Designing a minibinder against Ribonuclease VapC

The target, Ribonuclease VapC: MIVIDTHVLIWAMHDDPRLSARARRRIDETTARSRILVSAITPWEIAMLAEKGRIALGDDVGRWLATALALPGLELAPMEPQIAVDSVRLPGEFHTDPADRIIVATARFHRIPLLTADDAILRYGAKGHVEVFSAG

The starting minibinder: GSSKFSDEELDKIVDRFDKKLEEKKKKKKKEPLTREEVKEIFKEVLEEYLGDKIGKLTFEDKLKLMEKARKFAKEFNPIYMWILFAVLFSLPV

The predicted pose of the binder on its target:
Amino acid sequence: MIVIDTHVLIWAMHDDPRLSARARRRIDETTARSRILVSAITPWEIAMLAEKGRIALGDDVGRWLATALALPGLELAPMEPQIAVDSVRLPGEFHTDPADRIIVATARFHRIPLLTADDAILRYGAKGHVEVFSAG
Amino acid sequence: GSSKFSDEELDKIVDRFDKKLEEKKKKKKKEPLTREEVKEIFKEVLEEYLGDKIGKLTFEDKLKLMEKARKFAKEFNPIYMWILFAVLFSLPV
């Protein structure tokens, strides 16, 4: 299993070239043999990005999300109380963005890698508190 | 929203997806289809059946196509559903 962050999900859902060939192979292999986890905060981030005009998902963002999250091999990871607590207590230095902290805490709780192109998360992973793979 | 295409019309599209995927798979023998090959088949079939009407696919039509193609996850590979989603939801509205 792996967790993907919000932008990786958006890129995968649009077959976006910003998702590297190596990251696409990892996603394809994981969907065939296991599950891709998406944090419960990711639908909120997508809705915010669409509302601000940063991404275009058509007229009904909620239906887009429901359809995307029903894809085989994709699973929404609920925000367990332990995930919420760990997100504010992450070891080491990490920036305060709630979505990034919750996504990292989700990967830590499930003890699985996080696939991301976010440089702050990649740098945090190099400190050994979460396993990360580059999506870019 | 309401569908603009009948179940029979949408079934024909999915059957054509299936037929083209199987034909391509046979030509490659045991080699798996690439992501681009699957994507191109979905685009070709949609153009073949819909042409100018491709912009008339409602969200409900796209959802029905996804549901009717659900068998592709077991018949071929779960990622085909991801590719179909990308193709359908990247079409002009």
């Amino acid at each position: 299993m792996i967790v993907i962050d919000t932008h990786v999900l958006i890129w995968a859902m649009h077959d976006d070239p910003r998702l590297s060939a190596r990251a696409r192979r990892r996603i394809d292999e994981t969907t065939a043999r296991s599950r891709i986890l998406v944090s419960a905060i990711t639908p909120w981030e997508i809705a915010m990005l669409a509302e601000k005009g940063r991404i275009a998902l058509g007229d009904d963002v909620g239906r887009w999300l429901a359809t995307a999250l029903a894809l085989p091999g994709l699973e929404l990871a609920p925000m367990e109380p332990q995930i919420a607590v760990d997100s504010v207590r992450l070891p080491g230095e990490f920036h305060t963005d709630p979505a990034d902290r919750i996504i990292v805490a989700t990967a830590r709780f499930h003890r699985i890698p996080l696939l991301t192109a976010d440089d702050a998360i990649l740098r945090y992973g190099a400190k050994g508190h979460v396993e990360v793979f580059s999506a870019g | 929203g309401s569908s603009k295409f009948s179940d029979e019309e949408l079934d024909k599209i999915v059957d054509r997806f299936d037929k083209k995927l199987e034909e391509k798979k046979k030509k490659k023998k045991k080699e798996p289809l690439t992501r681009e090959e699957v994507k191109e088949i979905f685009k070709e079939v949609l153009e073949e059946y819909l042409g100018d009407k491709i912009g008339k696919l409602t969200f409900e039509d796209k959802l029905k196509l996804m549901e009717k193609a659900r068998k592709f996850a077991k018949e071929f590979n779960p990622i085909y559903m991801w590719i179909l989603f990308a193709v359908l939801f990247s079409l002009p509205v």

Nothing was tested at the bench, and every structure and binding outcome here is a computed prediction.

Round 1. Mutant I79R+W82I had diminished predicted binding, so the starting design remained the current lead. In binder helix 4, W82 had nestled among the target's A12, M13, I27, T31, I36, L71 and L74 and hydrogen-bonded to its P72 backbone. Isoleucine lost that bond and much of the reach, probably underfilling a greasy pocket. Neighbouring R79 only grazed target D28, forming no salt bridge.

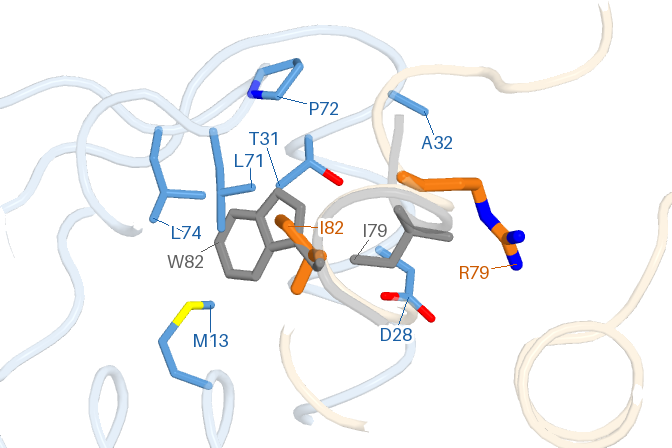
W82I+I79R near target M13, D28, T31 and L71, with old side chains in gray, new ones in orange and target residues in blue. Throughout, dashed lines are the polar contacts of just the one model drawn; the discussion ignores those that don't recur across predictions.

Round 2. Against the target, M81I+W82Y made for a worse predicted binder. I81 touched target P72 as methionine had. Tyrosine kept the backbone hydrogen bond but lost target A12, I27, I36 and L74, suggesting that the bond could not substitute for tryptophan's broad double ring.

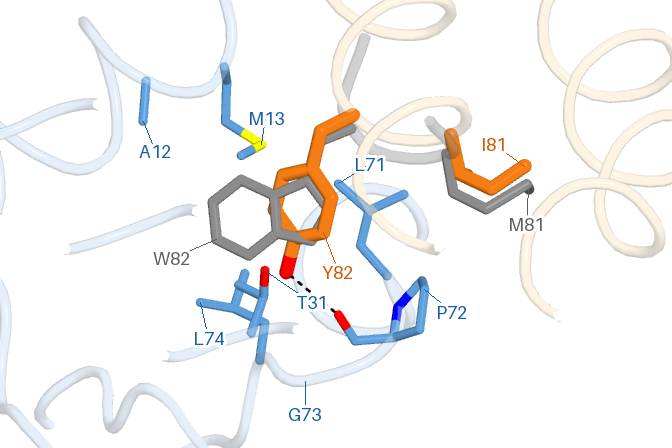
W82Y+M81I beside target M13, T31, L71 and P72.

Round 3. Predicted engagement of the target by the T58P+A86S+L91P variant intensified, and it became the current lead. Loop residue L91 had made no lasting contact, whereas proline settled against target H14, A56 and L57. S86 stayed against target H14, and P58 made no stable contact. Binder K62 gained a salt bridge to target D59, F89 met the same aspartate, and S90 bonded to the target's H14 backbone, while binder E60 lost its bridge to target R63. Proline may have steadied the tail, though no replacement was tested alone.

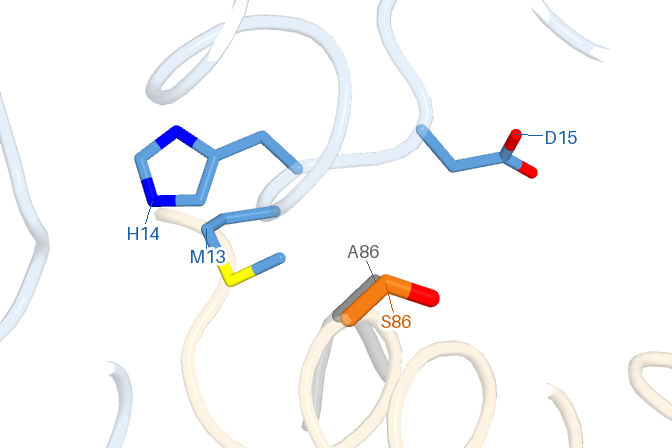
A86S beside target M13, H14 and D15.

Round 4. Mutant L21M+A73V roughly preserved predicted binding and was not kept. Position 21, in binder helix 1, stayed off the interface, and V73 in helix 3 touched target P72 just as alanine had. A new backbone hydrogen bond from binder F89 to target H14 brought no evident benefit.

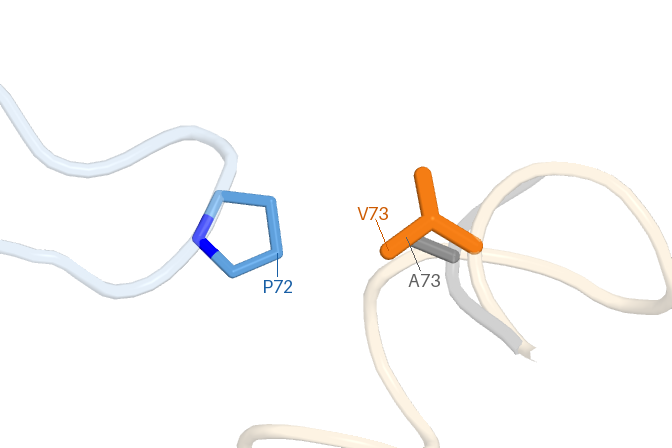
A73V next to target P72.

Round 5. R35K+F59V+K62R made for a far worse binder in the model. R35, in binder helix 2, had bridged target D15 and D28, but lysine, lacking arginine's wide charged head, held only D28. In helix 3, V59 still touched target R63, while R62 gave up the salt bridge to target D59. Keeping the charges had not kept the pairings.

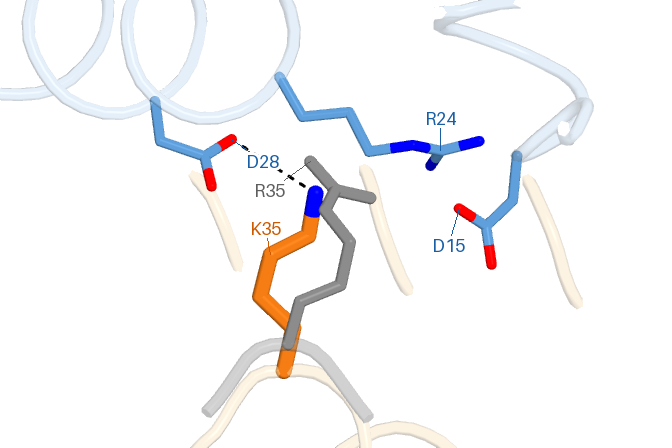
R35K among target D15, R24 and D28.

Round 6. Modelled engagement by the K62D+F85L variant waned sharply, and its placement on the target was too uncertain to read contacts from. Aspartate might have repelled target D59, the former partner of K62. Leucine also removed a helix 4 ring that had lain against target M13, W64, T67, A68 and L71.

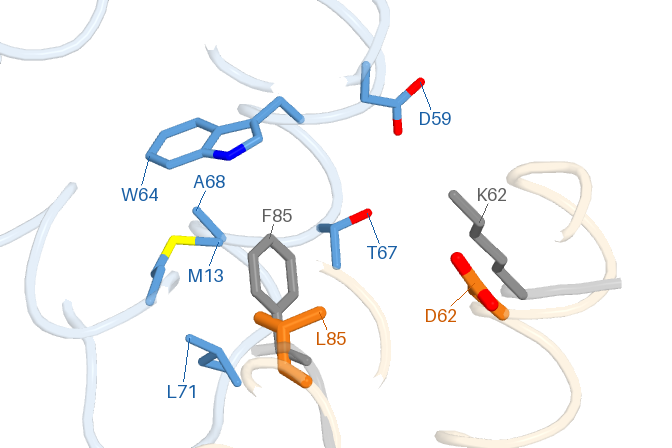
F85L+K62D with target M13, D59, W64 and L71.

Round 7. Mutant M66L+I79A+F85L showed greatly diminished predicted binding. Binder position 66 remained marginal, and A79 still touched target D28. L85 lost target W64 and A68, suggesting that leucine covered this patch less well than a flat ring. The bridge from binder K62 to target D59 also vanished.

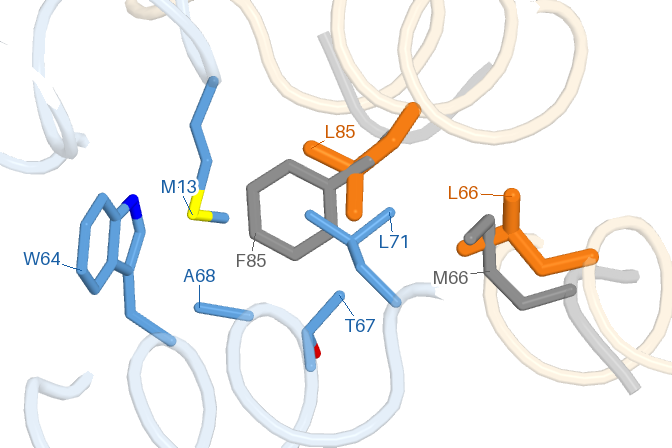
F85L+M66L near target M13, W64, T67, A68 and L71.

Round 8. Against the target, F85Y+F89W was predicted to make a far worse binder. Y85 added hydrogen bonds to target T67 and the W64 backbone, and W89, in the tail, added one to target D59. Meanwhile the binder lost its K62 salt bridge and its S90 hydrogen bond. The larger, more polar rings may have disturbed a close fit.

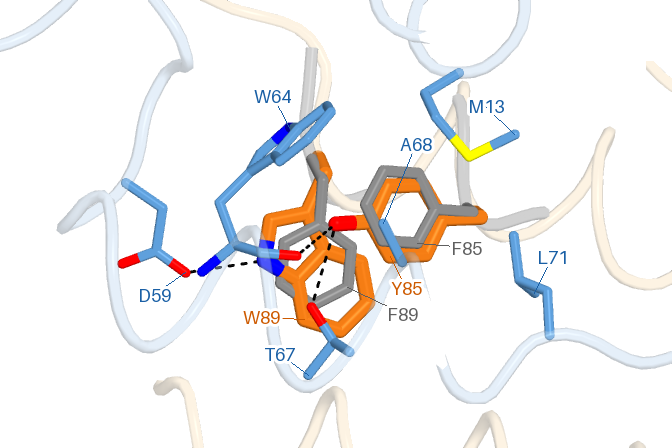
F85Y+F89W beside target D59, W64 and T67.

Round 9. Predicted engagement by the K39Y+F59D variant fell steeply. Uncharged tyrosine in binder helix 2 surrendered the salt bridge to target D15. The binder's new aspartate bonded to the target backbone at D59 and D60, but sat near the like charge of target D59, which lost its bridge to binder K62. Both replacements seemed ill suited to acidic surroundings.

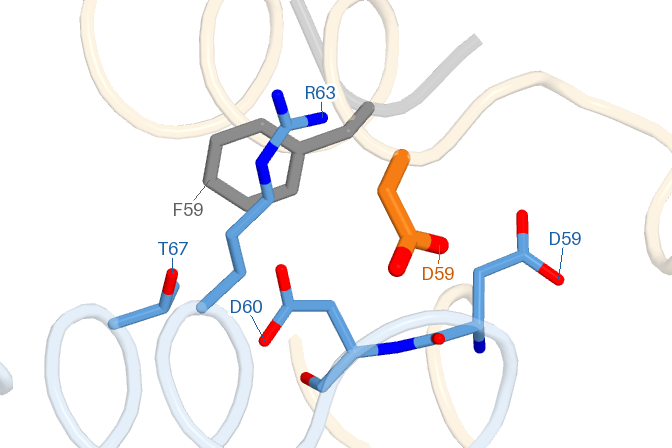
F59D near target D59, D60 and R63.

Round 10. Mutant F59Y+I79L left predicted binding about the same, and the current lead stood. Tyrosine stayed against target R63 and added a hydrogen bond to target T67, while leucine touched target D28 as isoleucine had. Although binder W82 slipped from target I27, these conservative replacements appeared tolerable.

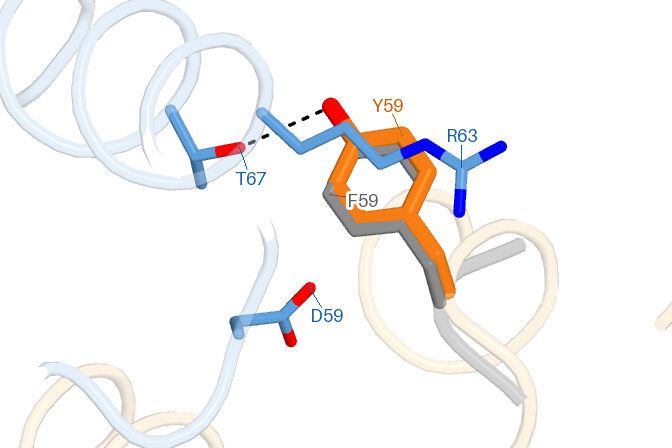
F59Y beside target D59, R63 and T67.

Round 11. W82F+F89L+S90I made for a much worse predicted binder. Phenylalanine could not donate tryptophan's hydrogen bond and lost target I27, I36 and L74. L89 merely brushed the target where F89 had rested against D59 and T67. I90 reached target M13 and W64 but lost the bond to H14, so its added nonpolar contact apparently did not compensate.

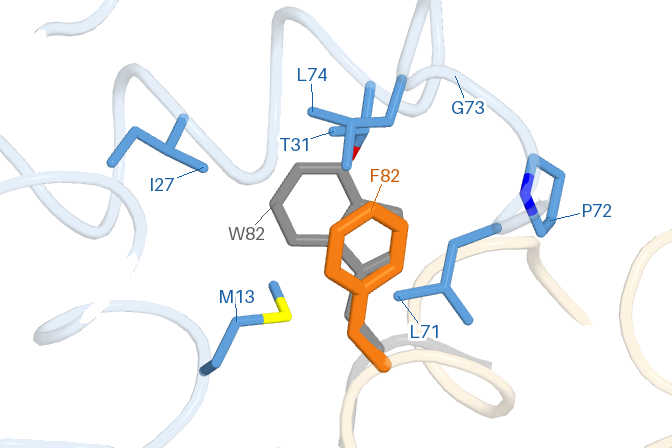
W82F among target M13, I27, T31, L71 and L74.

Round 12. Computed engagement by the R35Y+N77L+S86H variant waned greatly. Y35 lay against target R24 but forfeited the salt bridges to D15 and D28. Loop residue L77 lost a faint contact with target A32. Bulkier H86 moved from target H14 to M13 and D15, perhaps displacing the tail, since binder P91 left target A56 and L57.

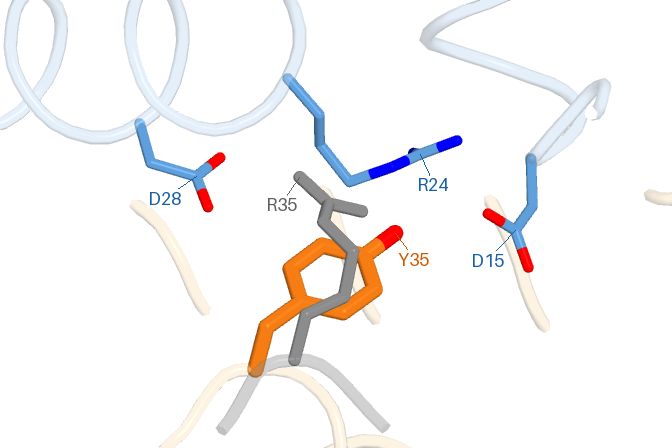
R35Y beside target D15, R24 and D28.

Round 13. Mutant I79N+F85I+S90L had sharply diminished predicted binding. N79 gained a hydrogen bond to target D28, but L90 lost one to target H14, and I85, like leucine earlier, missed target W64 and A68. Binder W82 also lost target M13 and I27, hinting that the two rings had supported each other.

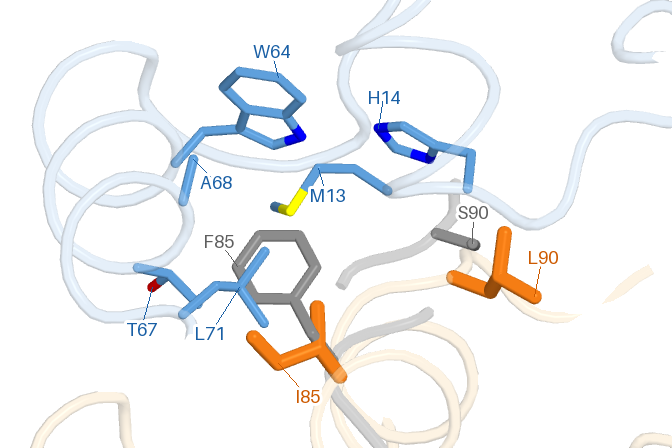
F85I+S90L near target M13, H14, W64 and A68.

Round 14. In the model, F59H+F85L made for a far worse binder. Histidine stayed against target R63 and hydrogen-bonded to target D59, but the bridge from binder K62 disappeared. L85 again missed target W64 and A68, and binder W82 again loosened, adding to the suspicion that position 85 needed its ring.

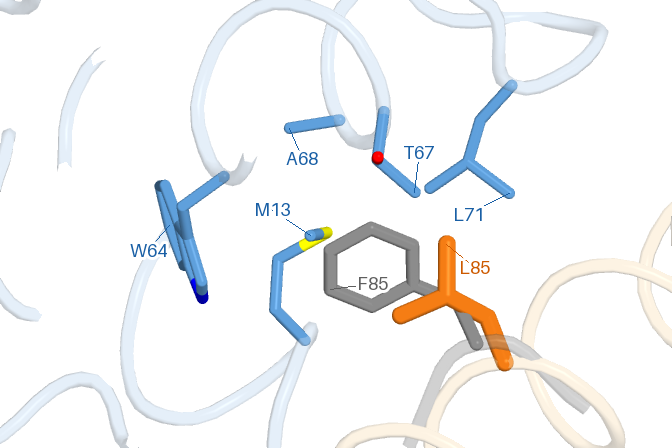
F85L among target M13, W64, T67, A68 and L71.

Round 15. Predicted engagement by the R35E+F59W+P78Q variant dropped markedly. E35 traded the salt bridges for a negative charge near target D28, plausibly the main cost. W59 kept target R63 and bonded to T67, much as the tolerated tyrosine had. Q78, in binder helix 4, exchanged contact with target A32 for a bond to the G73 backbone.

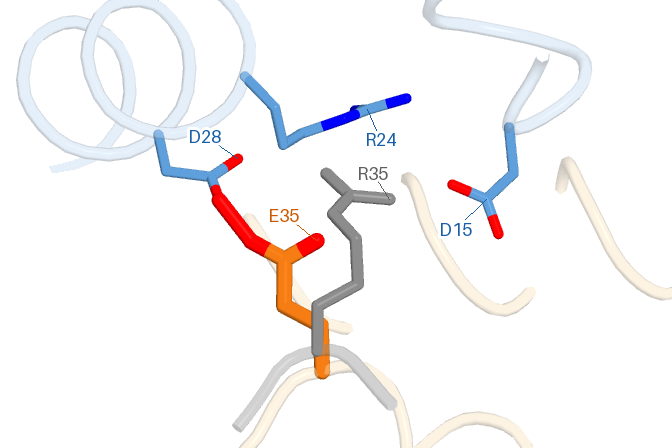
R35E facing target D15, R24 and D28.

Round 16. Mutant L63D+V87I showed enhanced predicted binding and became the current lead. Binder position 63, in helix 3, only skimmed target T67 before and after, and position 87, in helix 4, made no lasting contact. Binder F89 gained backbone hydrogen bonds to target H14 and W64, while S90 lost its bond to H14. The benefit may have been indirect, as neither replacement's own contacts explained it.

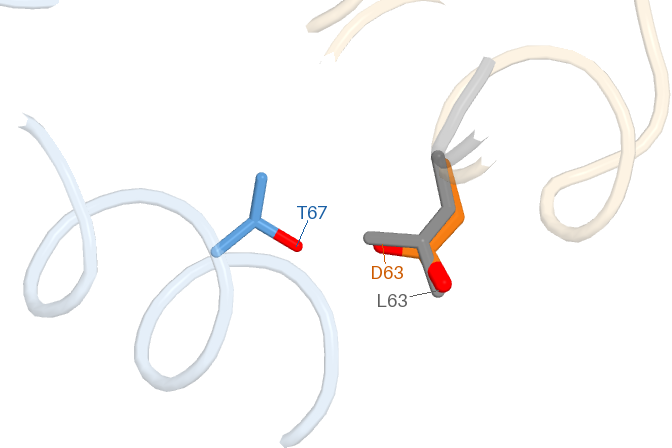
L63D near target T67.

Round 17. R35K+W82I+P91S made for a far worse predicted binder than the new lead. Lysine again lost target D15, and I82 retained only target M13 and T31. Serine abandoned proline's contacts with target H14, A56 and L57, and binder F89 lost its bond to target W64. Both ends of the interface seemed to have loosened.

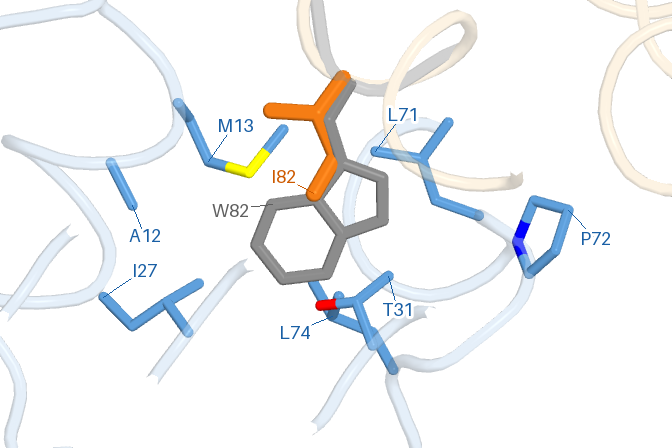
W82I among target M13, I27, T31, L71 and L74.

Round 18. Modelled engagement by the F85H+F89M+P91A variant waned steeply. H85 bonded to target T67 but lost W64, suggesting that a small polar ring was a poor stand-in. M89 kept only target T67, without the backbone bonds. A91 just brushed target G58, and the binder's K62 salt bridge broke.

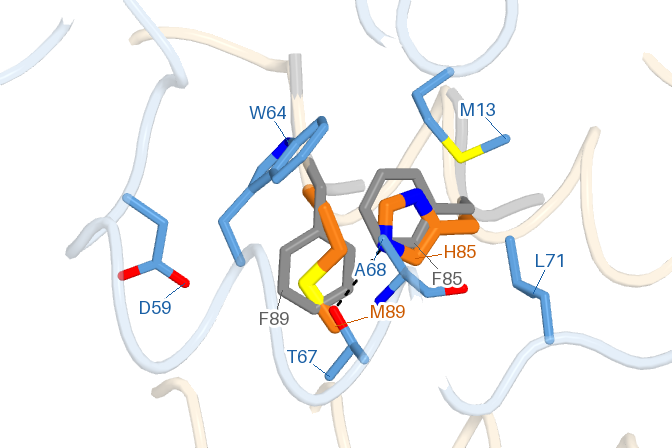
F85H+F89M near target M13, D59, W64 and T67.

The best design came from round 16 and carried T58P+L63D+A86S+V87I+L91P. It was predicted to bind far better than the start, with a confidently modelled interface.

Its sequence: GSSKFSDEELDKIVDRFDKKLEEKKKKKKKEPLTREEVKEIFKEVLEEYLGDKIGKLPFEDKDKLMEKARKFAKEFNPIYMWILFSILFSPPV

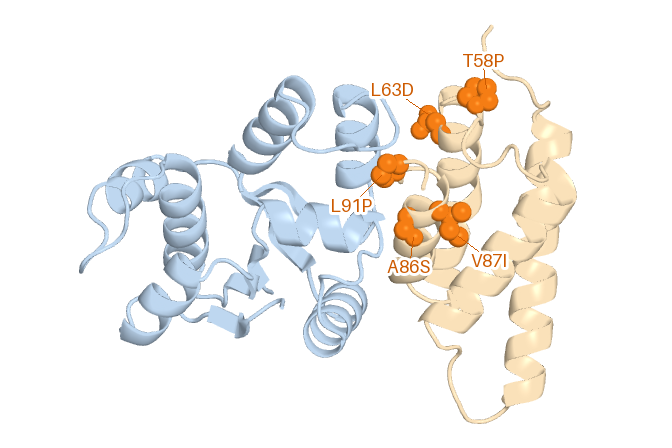
The final complex, with the target in pale blue, the binder in pale orange and side chains that differ from the start as orange spheres.

Although replacements were always tested in groups, the predictions favor a consistent pattern. At the centre, they favor binder W82 filling the pocket around target M13, I27, I36, L71 and L74 and bonding to the P72 backbone, with F85 beside it covering target W64 and A68. In the tail, they favor F89 against target D59, W64 and T67, small serines at 86 and 90 by target H14, and P91 against target H14, A56 and L57.

Around this core, they favor positive charges facing the target's aspartates: binder R35 for D15 and D28, K39 for D15, and K62 for D59. Binder position 59 appears to accept phenylalanine or tyrosine, position 79 isoleucine or leucine, and position 73 alanine or valine. The predictions argue against shrinking the core rings or making them more polar, placing acids near those aspartates, and gaining a hydrogen bond at the expense of a close fit or a salt bridge.